The surface in question on the target, an actinomycete DUF4440 domain-containing protein, is formed mostly by β-strands. Small and aliphatic residues alternate there with threonines, and several arginines and acidic side chains add charge. A 77-residue minibinder was varied against it.

Target sequence: MTGKDAMDLVDAERHLHAAQRCGDLDALDALLHPRVVGAGPDGALFTKADDLDTYRSGSLRILRLEEEAVTVRDEGKTGVTDLIATVEAIHDGTETVARLRYTRLWVHQDSRWRVIAATYAPR

Starting binder: QILKYLKLFKKTMKQMFKDSEEDIKIYKNMLSILKSWAEEEEGSSSESEEEIEEAFELLDEIEEIFEEIRRRRRRRR

Modelled complex:
């Protein structure tokens, strides 16, 4: 037994999912690489600070996130997750429900998985 | 460690992103992210000049894969 609780990539996705639902800034900060970059459906890039600010300000509040069709490739030091989720959220005061495809590239550093690249699009 | 990420993305493209329009859009968005990293590293001393050159060569290869997928879609019509 290694004496540490290593999180596999599937668990990292679930922890990210829970942190997003709760708006848990400390958990999000831990799961996102400092240099993470995301791209929205239109190709607009956003940084870690941009992402955290949507939760901190309350401009994005996830009410429900249900995963389906999850694919995980764990390469030891890097990994990819690709999934379909139904997301119910309040965004800038407007309640929306969308079926989204999320694709994330992860790196394993300091005994933890961190997102280094992410994109999403309607499905 | 931009080269490691580029190699993983290239492998992923060949295995996960096929001929669908949605896959192509996701692939383009990921390619855009990878290009922004290479450009940032080019203006930095964190990577060697040789590693940066290899990163741009890999980006060109990845872009060619994307264009071949698009050409295959057009031929199917």
């Amino acid at each position: 037994m290694t004496g540490k609780d290593a999180m596999d990539l599937v668990d990292a996705e679930r922890h990210l999912h829970a942190a997003q639902r709760c708006g848990d800034l400390d958990a999000l900060d831990a799961l996102l690489h400092p240099r993470v970059v995301g791209a929205g459906p239109d190709g607009a890039l956003f940084t870690k600070a941009d992402d955290l600010d949507t939760y901190r300000s309350g401009s994005l509040r996830i009410l429900r996130l249900e995963e389906e069709a999850v694919t995980v490739r764990d390469e030891g030091k890097t990994g990819v997750t690709d999934l379909i989720a139904t997301v119910e959220a309040i965004h800038d005061g407007t309640e929306t429900v969308a079926r989204l495809r999320y694709t994330r590239l992860w790196v394993h550093q300091d005994s933890r998985w961190r997102v280094i690249a992410a994109t999403y699009a309607p499905r | 460690q931009i080269l490691k990420y580029l190699k993983l993305f290239k492998k992923t493209m060949k295995q996960m992103f096929k001929d669908s329009e949605e896959d192509i859009k996701i692939y383009k968005n990921m390619l855009s992210i990878l290009k922004s990293w290479a450009e940032e590293e080019e203006g930095s001393s964190s990577e060697s000049e040789e590693e940066i050159e290899e990163a741009f060569e890999l980006l060109d290869e990845i872009e060619e894969i994307f264009e071949e997928i698009r050409r295959r879609r057009r031929r199917r019509r």

Every structure and outcome below was computed, and none was measured in the laboratory. Each variant was compared with the parent, the best design up to that point, and its swaps were carried forward only if it became the new parent. Swaps always refer to the binder.

## Variant 1: D23E and Y27Q

Both swaps fell in helix 2. The starting binder had no reliable placement on the target, so neither old residue had assignable contacts. In this binder, the pair was predicted to boost binding, and the variant became the parent. E23 formed salt bridges with target R101 and R123, while Q27 made no lasting contact. Glutamate's extra methylene plausibly brought the charge within reach of the arginines, although Y27Q may also have contributed.

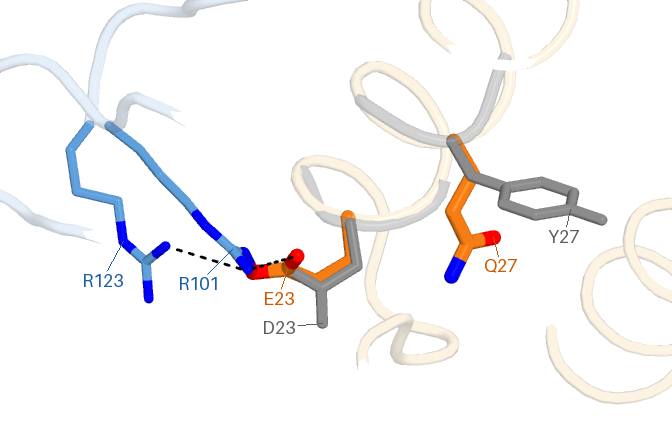
D23E and Y27Q with target R101 and R123, showing old side chains in gray, new ones in orange and target residues in blue. In every panel, a dashed line is a polar contact in that particular model; the text counts only contacts that most of the models share.

## Variant 2: T12Y

T12, in helix 1, rested against target V80. The swap to tyrosine likely disfavored complex formation, according to the prediction. The binder could no longer be placed with confidence, leaving no contacts to explain the result. The phenolic side chain may have fitted poorly in this particular parent.

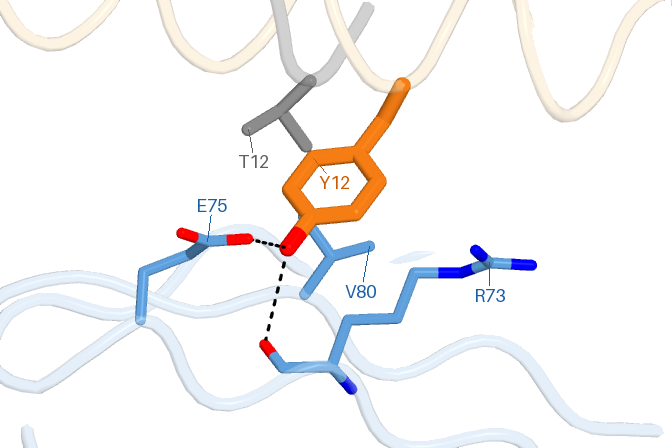
T12Y with target R73, E75 and V80.

## Variant 3: I2L and W37Y

I2 in helix 1 and W37 in helix 2 both touched target I116, and W37 also met target A117. The two swaps were expected to weaken the complex. L2 lost steady contact, whereas Y37 lay against target V37 and I116 and hydrogen-bonded to their backbone and that of R35. Such bonds must repay the cost of displacing water, and perhaps could not offset the packing lost at position 2.

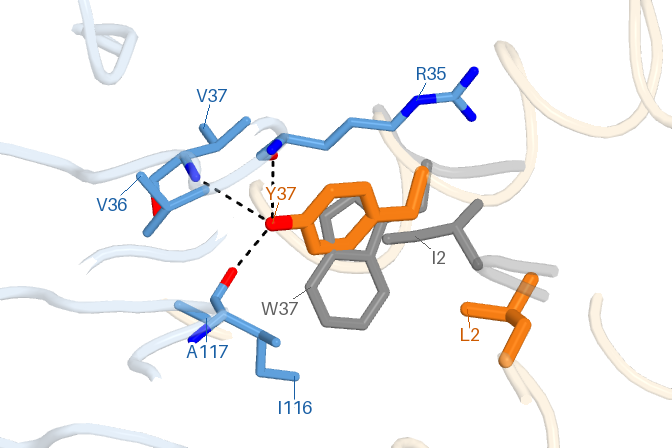
W37Y and I2L with target R35, V37, I116 and A117.

## Variant 4: E23I and N29D

In helix 2, E23 paired with target R101 and R123, while N29 lay on target A39 and T119 and hydrogen-bonded to the backbone of G40. With both swaps, the complex was predicted to be far less stable. No dependable binding arrangement emerged. Either swap could have been responsible: isoleucine cannot form a salt bridge, and aspartate lacks the amide with which asparagine donates hydrogen bonds.

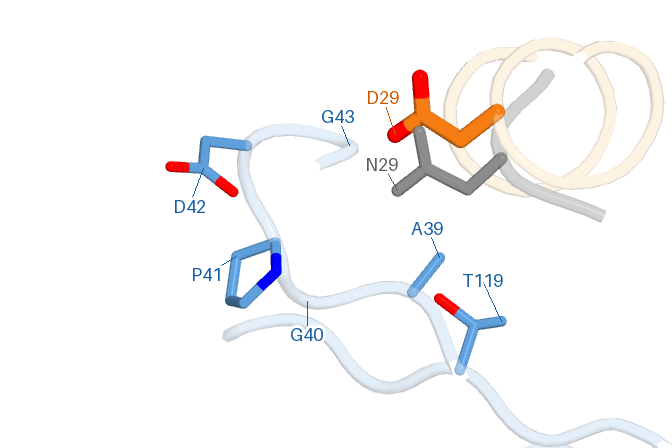
N29D, superimposed on the parent's pose, with target A39, G40, P41, D42 and T119.

## Variant 5: K4D and W37L

K4, in helix 1, had no steady partner, and W37 covered target I116 and A117. In this binder, the swaps boosted predicted binding, giving a new parent. L37 settled on target V37, and D4 only grazed target T78. Helix 1 also exchanged contacts, with L8 gaining target G79 and V80 as F9 left target T78 and L105. A smaller residue at 37 may have let the helices seat better, but its effect was not separated from that of K4D.

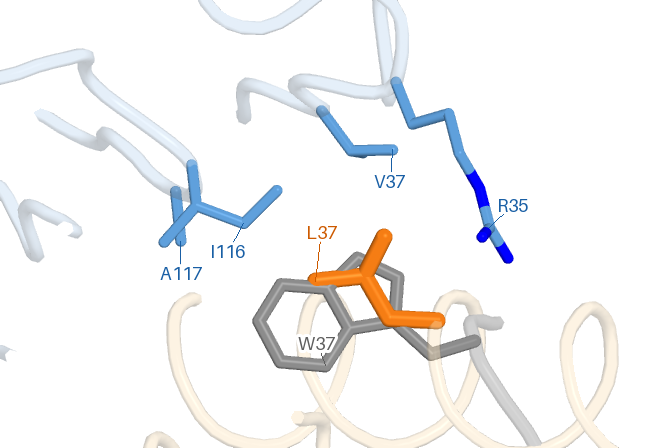
W37L with target R35, V37, I116 and A117.

## Variant 6: Y5D and K25F

Y5, in helix 1, spanned target T78, V107 and I116, and K25, in helix 2, leaned on target P41. The pair was predicted to disfavor complex formation strongly. F25 kept the proline contact and added target A121, but D5 scarcely reached the surface, and the salt bridge from binder K11 to target E75 disappeared. Replacing a ring with a short carboxylate beside nonpolar residues was probably the larger cost.

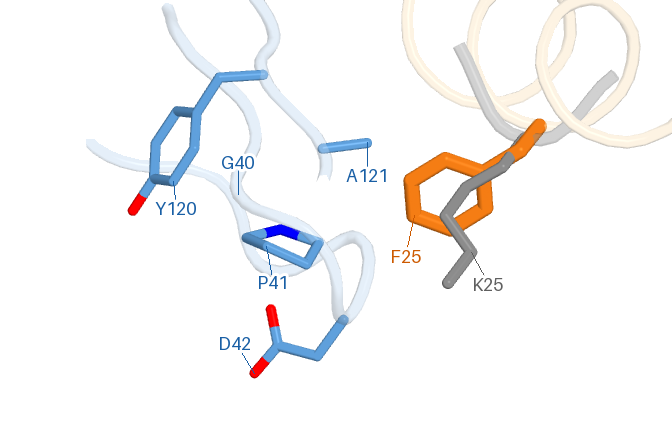
K25F with target P41, Y120 and A121.

## Variant 7: K25L and I26S

K25 touched target P41, and its neighbor I26 sat among target T103, T119 and A121. These swaps were expected to weaken the complex. L25 still met the proline, but S26 only brushed target T119 and A121, and binder E22 lost its salt bridge to target R101. Serine was presumably too small and polar to cover the methyl groups of this patch.

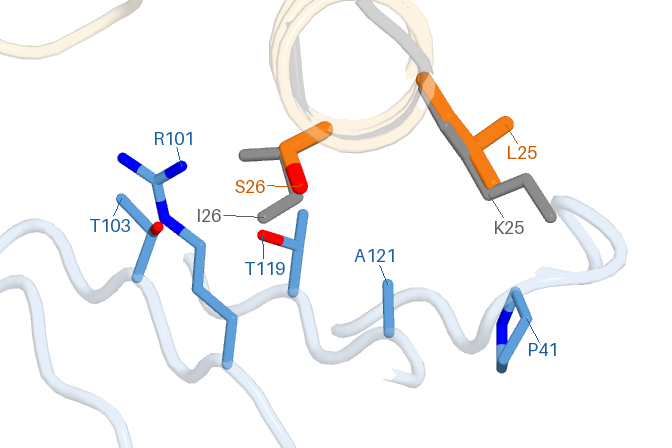
I26S and K25L with target P41, T103, T119 and A121.

## Variant 8: L8A and M16R

L8, in helix 1, lay across target T78, G79 and V80, while the loop residue M16 hardly reached target R101. With both swaps, the modelled complex was about as stable as before, and the parent was retained. A8 made only marginal contacts. R16 formed a salt bridge with target D82 and a hydrogen bond with T103, but approached the like charge of R101. Gains and losses may have cancelled.

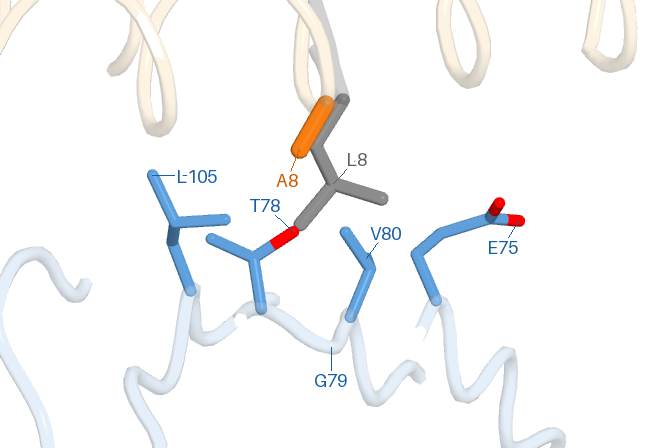
L8A with target T78, G79, V80 and L105.

## Variant 9: Q1I and L8Y

The terminal Q1 skimmed target Q109, and L8 covered the target strand from T78 to V80. In this binder, the swaps reduced predicted binding. I1 found no steady partner, and Y8 retained only target T78. The hydrogen bond from binder Q15 to target R73 also vanished. A rigid ring may have followed the strand less closely than leucine did, though Q1I could share the blame.

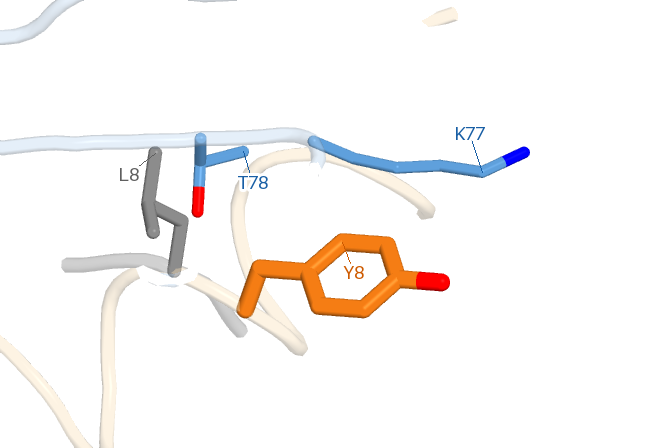
L8Y with target K77 and T78, the parent superimposed on the variant's pose.

## Variant 10: I33Q and E41L

In helix 2, I33 nestled against target V37, G38, A39 and A117, and E41 formed a salt bridge with target R35. By the prediction, the two swaps greatly disfavored complex formation. The binder had no trustworthy placement. A polar amide on a nonpolar patch and the removal of an ion pair were both plausible causes.

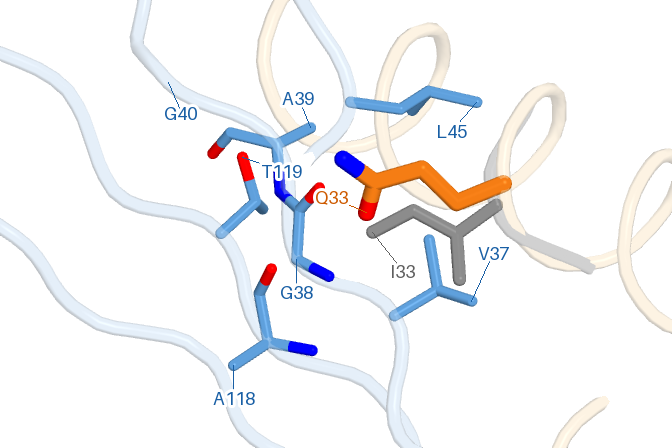
I33Q, superimposed on the parent's pose, with target V37, G38, A39 and L45.

## Variant 11: M16H and I26W

M16 lay at the fringe of target R101, while I26 fitted against target T103, T119 and A121. The pair was expected to weaken the complex greatly. No convincing docked structure remained. Tryptophan was probably too bulky for the space that isoleucine filled, although a contribution from histidine could not be excluded.

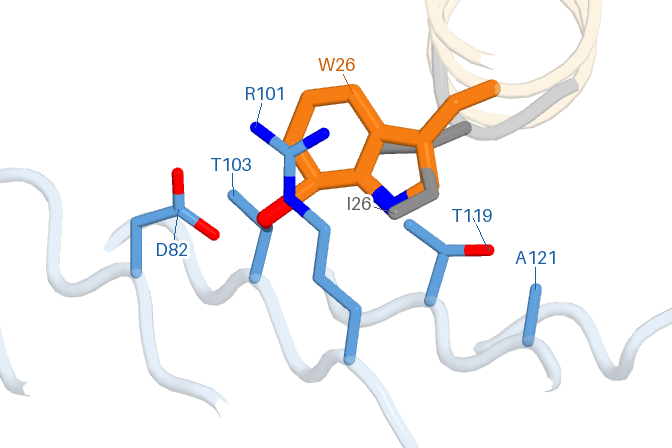
I26W with target R101, T103, T119 and A121.

## Variant 12: L8D and K25A

L8 contacted target T78, G79 and V80, and K25 contacted target P41. Once the binder acquired these swaps, the complex was predicted to be roughly as stable as before, so the parent stayed. D8 held only target T78, and A25 barely reached the proline. Binder F9 gained target L105, but E22 lost its salt bridge to target R101. The contacts did not explain why so many losses were tolerated.

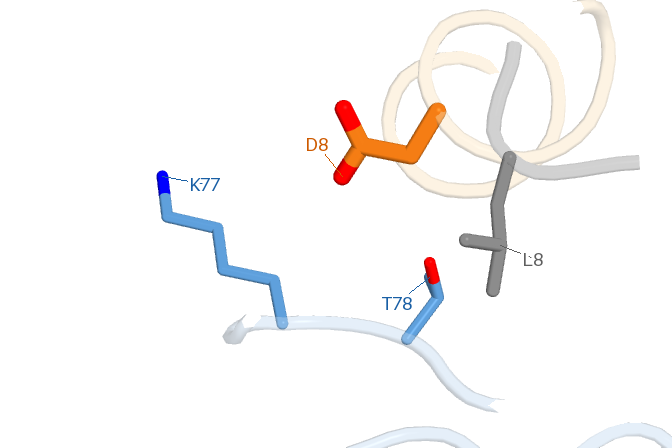
L8D with target K77 and T78, the parent superimposed on the variant's pose.

## Variant 13: Y5H and E41M

Y5 rested on target T78, V107 and I116, and E41 paired with target R35. In this binder, the swaps were computed to reduce binding. H5 kept only target V107, M41 made no lasting contact, and binder L8 slipped off target G79 and V80. Poorer nonpolar coverage by helix 1, the missing salt bridge, or both could account for the decline.

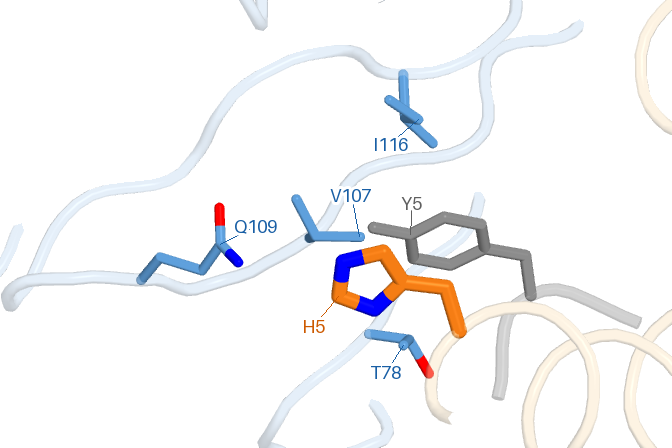
Y5H with target T78, V107, Q109 and I116.

## Variant 14: Q1N and E23Y

Q1 lightly touched target Q109, while E23 lay along target R101 and formed a salt bridge with it. The swaps were predicted to disfavor complex formation heavily. N1 had no steady contact, and Y23 still lay against the arginine but could not pair with its charge. Since Q1 had been peripheral, losing the carboxylate at 23 seemed the likelier cause.

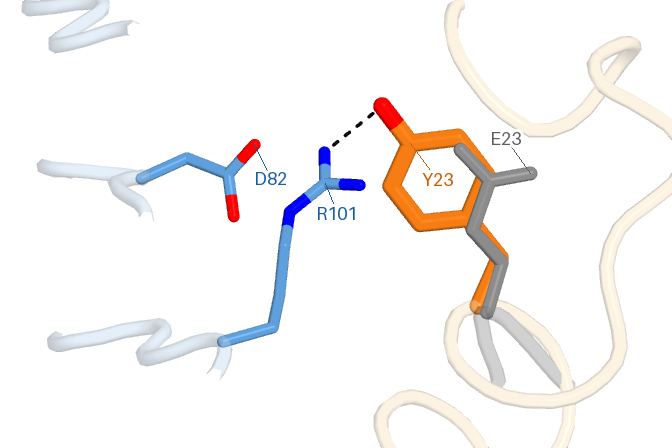
E23Y with target D82 and R101.

## Variant 15: I26E and E40Q

I26 covered target T103, T119 and A121, and E40, further along helix 2, grazed target R35. The pair was expected to weaken the complex. Q40 remained marginal. E26 kept target A121 and formed a salt bridge with R101, while binder E22 lost its own bridge to that arginine. The variant apparently traded one ion pair for another and gave up nonpolar packing in the process.

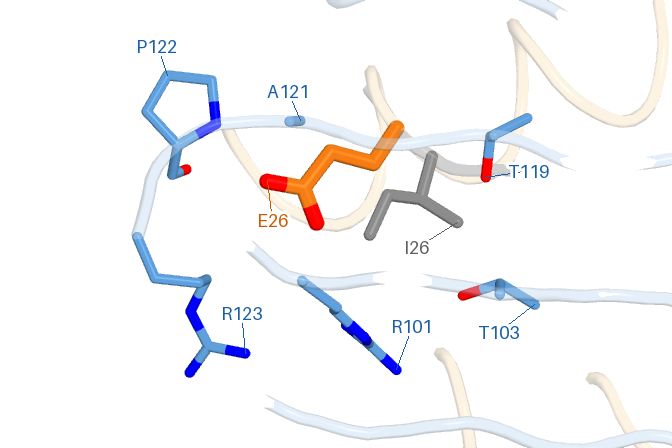
I26E with target R101, T103, T119 and A121.

## Variant 16: L8I

L8 lay over target T78, G79 and V80. With isoleucine in its place, the complex was predicted to be more stable, and this variant became the parent. I8 preserved those contacts and added target R73, E75 and L105, while binder Y5 also reached L105. Because the two isomers differ in where they branch, the gain from this lone swap probably reflected shape complementarity.

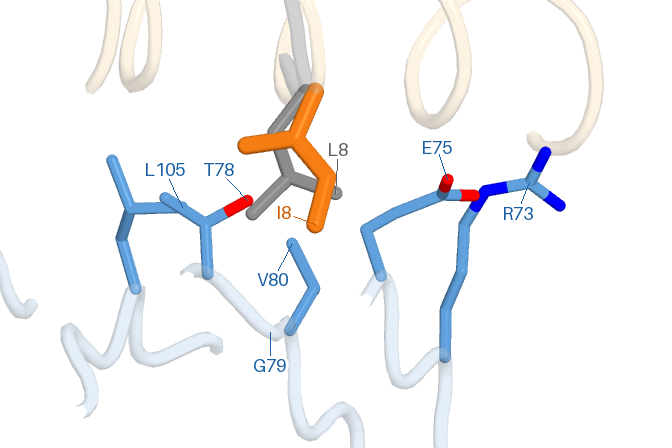
L8I with target R73, E75, T78, G79, V80 and L105.

## Variant 17: I33E

I33 occupied the patch formed by target V37, G38, A39 and A117. In this binder, glutamate sharply reduced predicted binding. The binder lost any well-defined position, as it had in the variant containing I33Q. These target side chains offer no partner for a carboxylate, so burying one would presumably strip away its water without compensation.

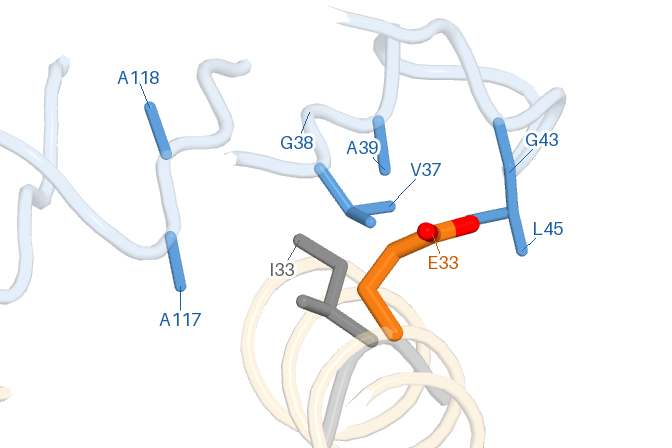
I33E, superimposed on the parent's pose, with target V37, G38, A39 and A117.

## Variant 18: D4E and L37I

In this parent, D4 just reached target T78, and L37 made glancing contacts with target R35, V37 and I116. The swaps likely disfavored formation of the modelled complex. E4 stayed marginal and I37 pressed on target V37, but binder I26 lost target Y120, and N29 lost its hydrogen bond to the backbone of target P41. Branching close to the backbone at 37 may have nudged helix 2, though the contacts gave no clear explanation.

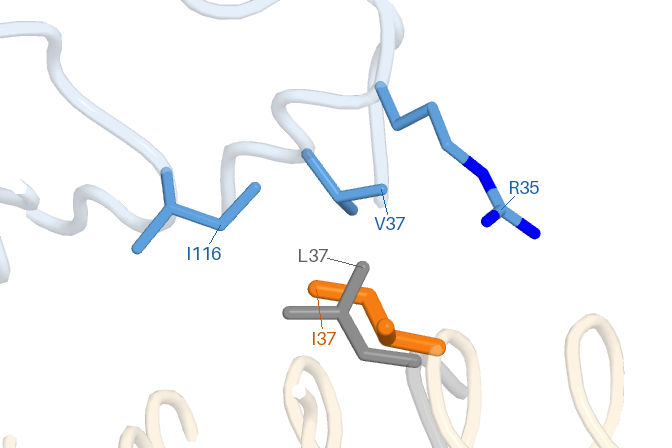
L37I with target R35, V37 and I116.

## Variant 19: Y5V and T12F

In helix 1, Y5 touched target T78, L105, V107 and I116, whereas T12 touched only target V80. The pair was expected to strengthen the complex, and it was kept. V5 retained target L105 and I116, and F12 extended across target V80, D82 and T103. Binder F9 and M30 both gained target L105. The contrast with T12Y might reflect the absent hydroxyl, the smaller residue at 5 or the intervening swaps.

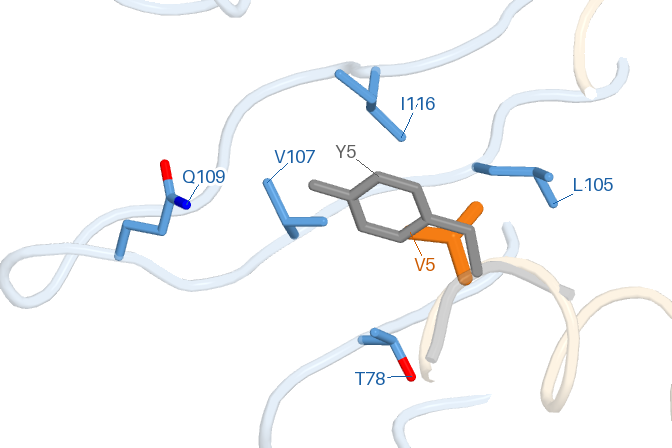
Y5V with target T78, L105, V107 and I116.

## The resulting binder

The best design overall: QILDVLKIFKKFMKQMFKDSEEEIKIQKNMLSILKSLAEEEEGSSSESEEEIEEAFELLDEIEEIFEEIRRRRRRRR

It carried K4D, Y5V, L8I, T12F, D23E, Y27Q and W37L. Its interface was modelled with confidence, and it was predicted to bind far better than the starting binder.

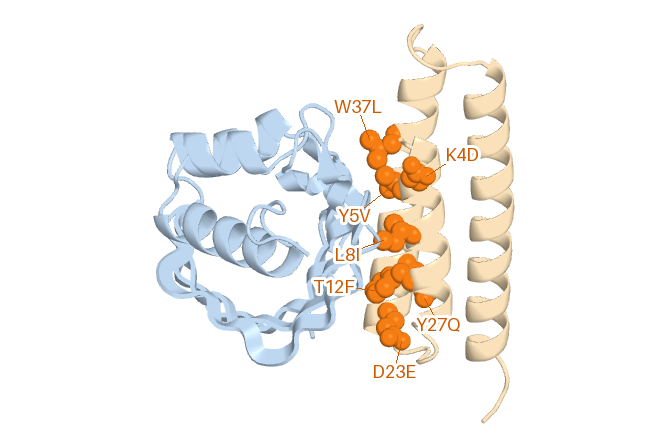
The final complex, with the target in pale blue, the binder in pale orange and side chains that differ from the start as orange spheres.

The predictions favored two helices presenting nonpolar side chains to the target's strands. In helix 2, isoleucine suited position 33, over target V37, G38, A39 and A117, and position 26, over target T103, T119, Y120 and A121. Binder M30, L34 and L37 extended this face, and the amide of N29 bonded to the target backbone at G40 and P41. In helix 1, the favored combination was a compact hydrophobe at 5 and phenylalanine at 12, with F9 on target L105. Position 8 was more forgiving, but did best with isoleucine.

Around this core, the predictions favored complementary charges: binder E22 and E23 facing target R101, with E22 also reaching R123, binder K11 facing target E75, and an acid at 40 or 41 facing target R35. They argued against charged or polar residues at 33, against small polar, charged or very bulky ones at 26, against aspartate or histidine at 5, and against giving up glutamate at 23. Of these warnings, only that against charge at 33 rested on an isolated swap.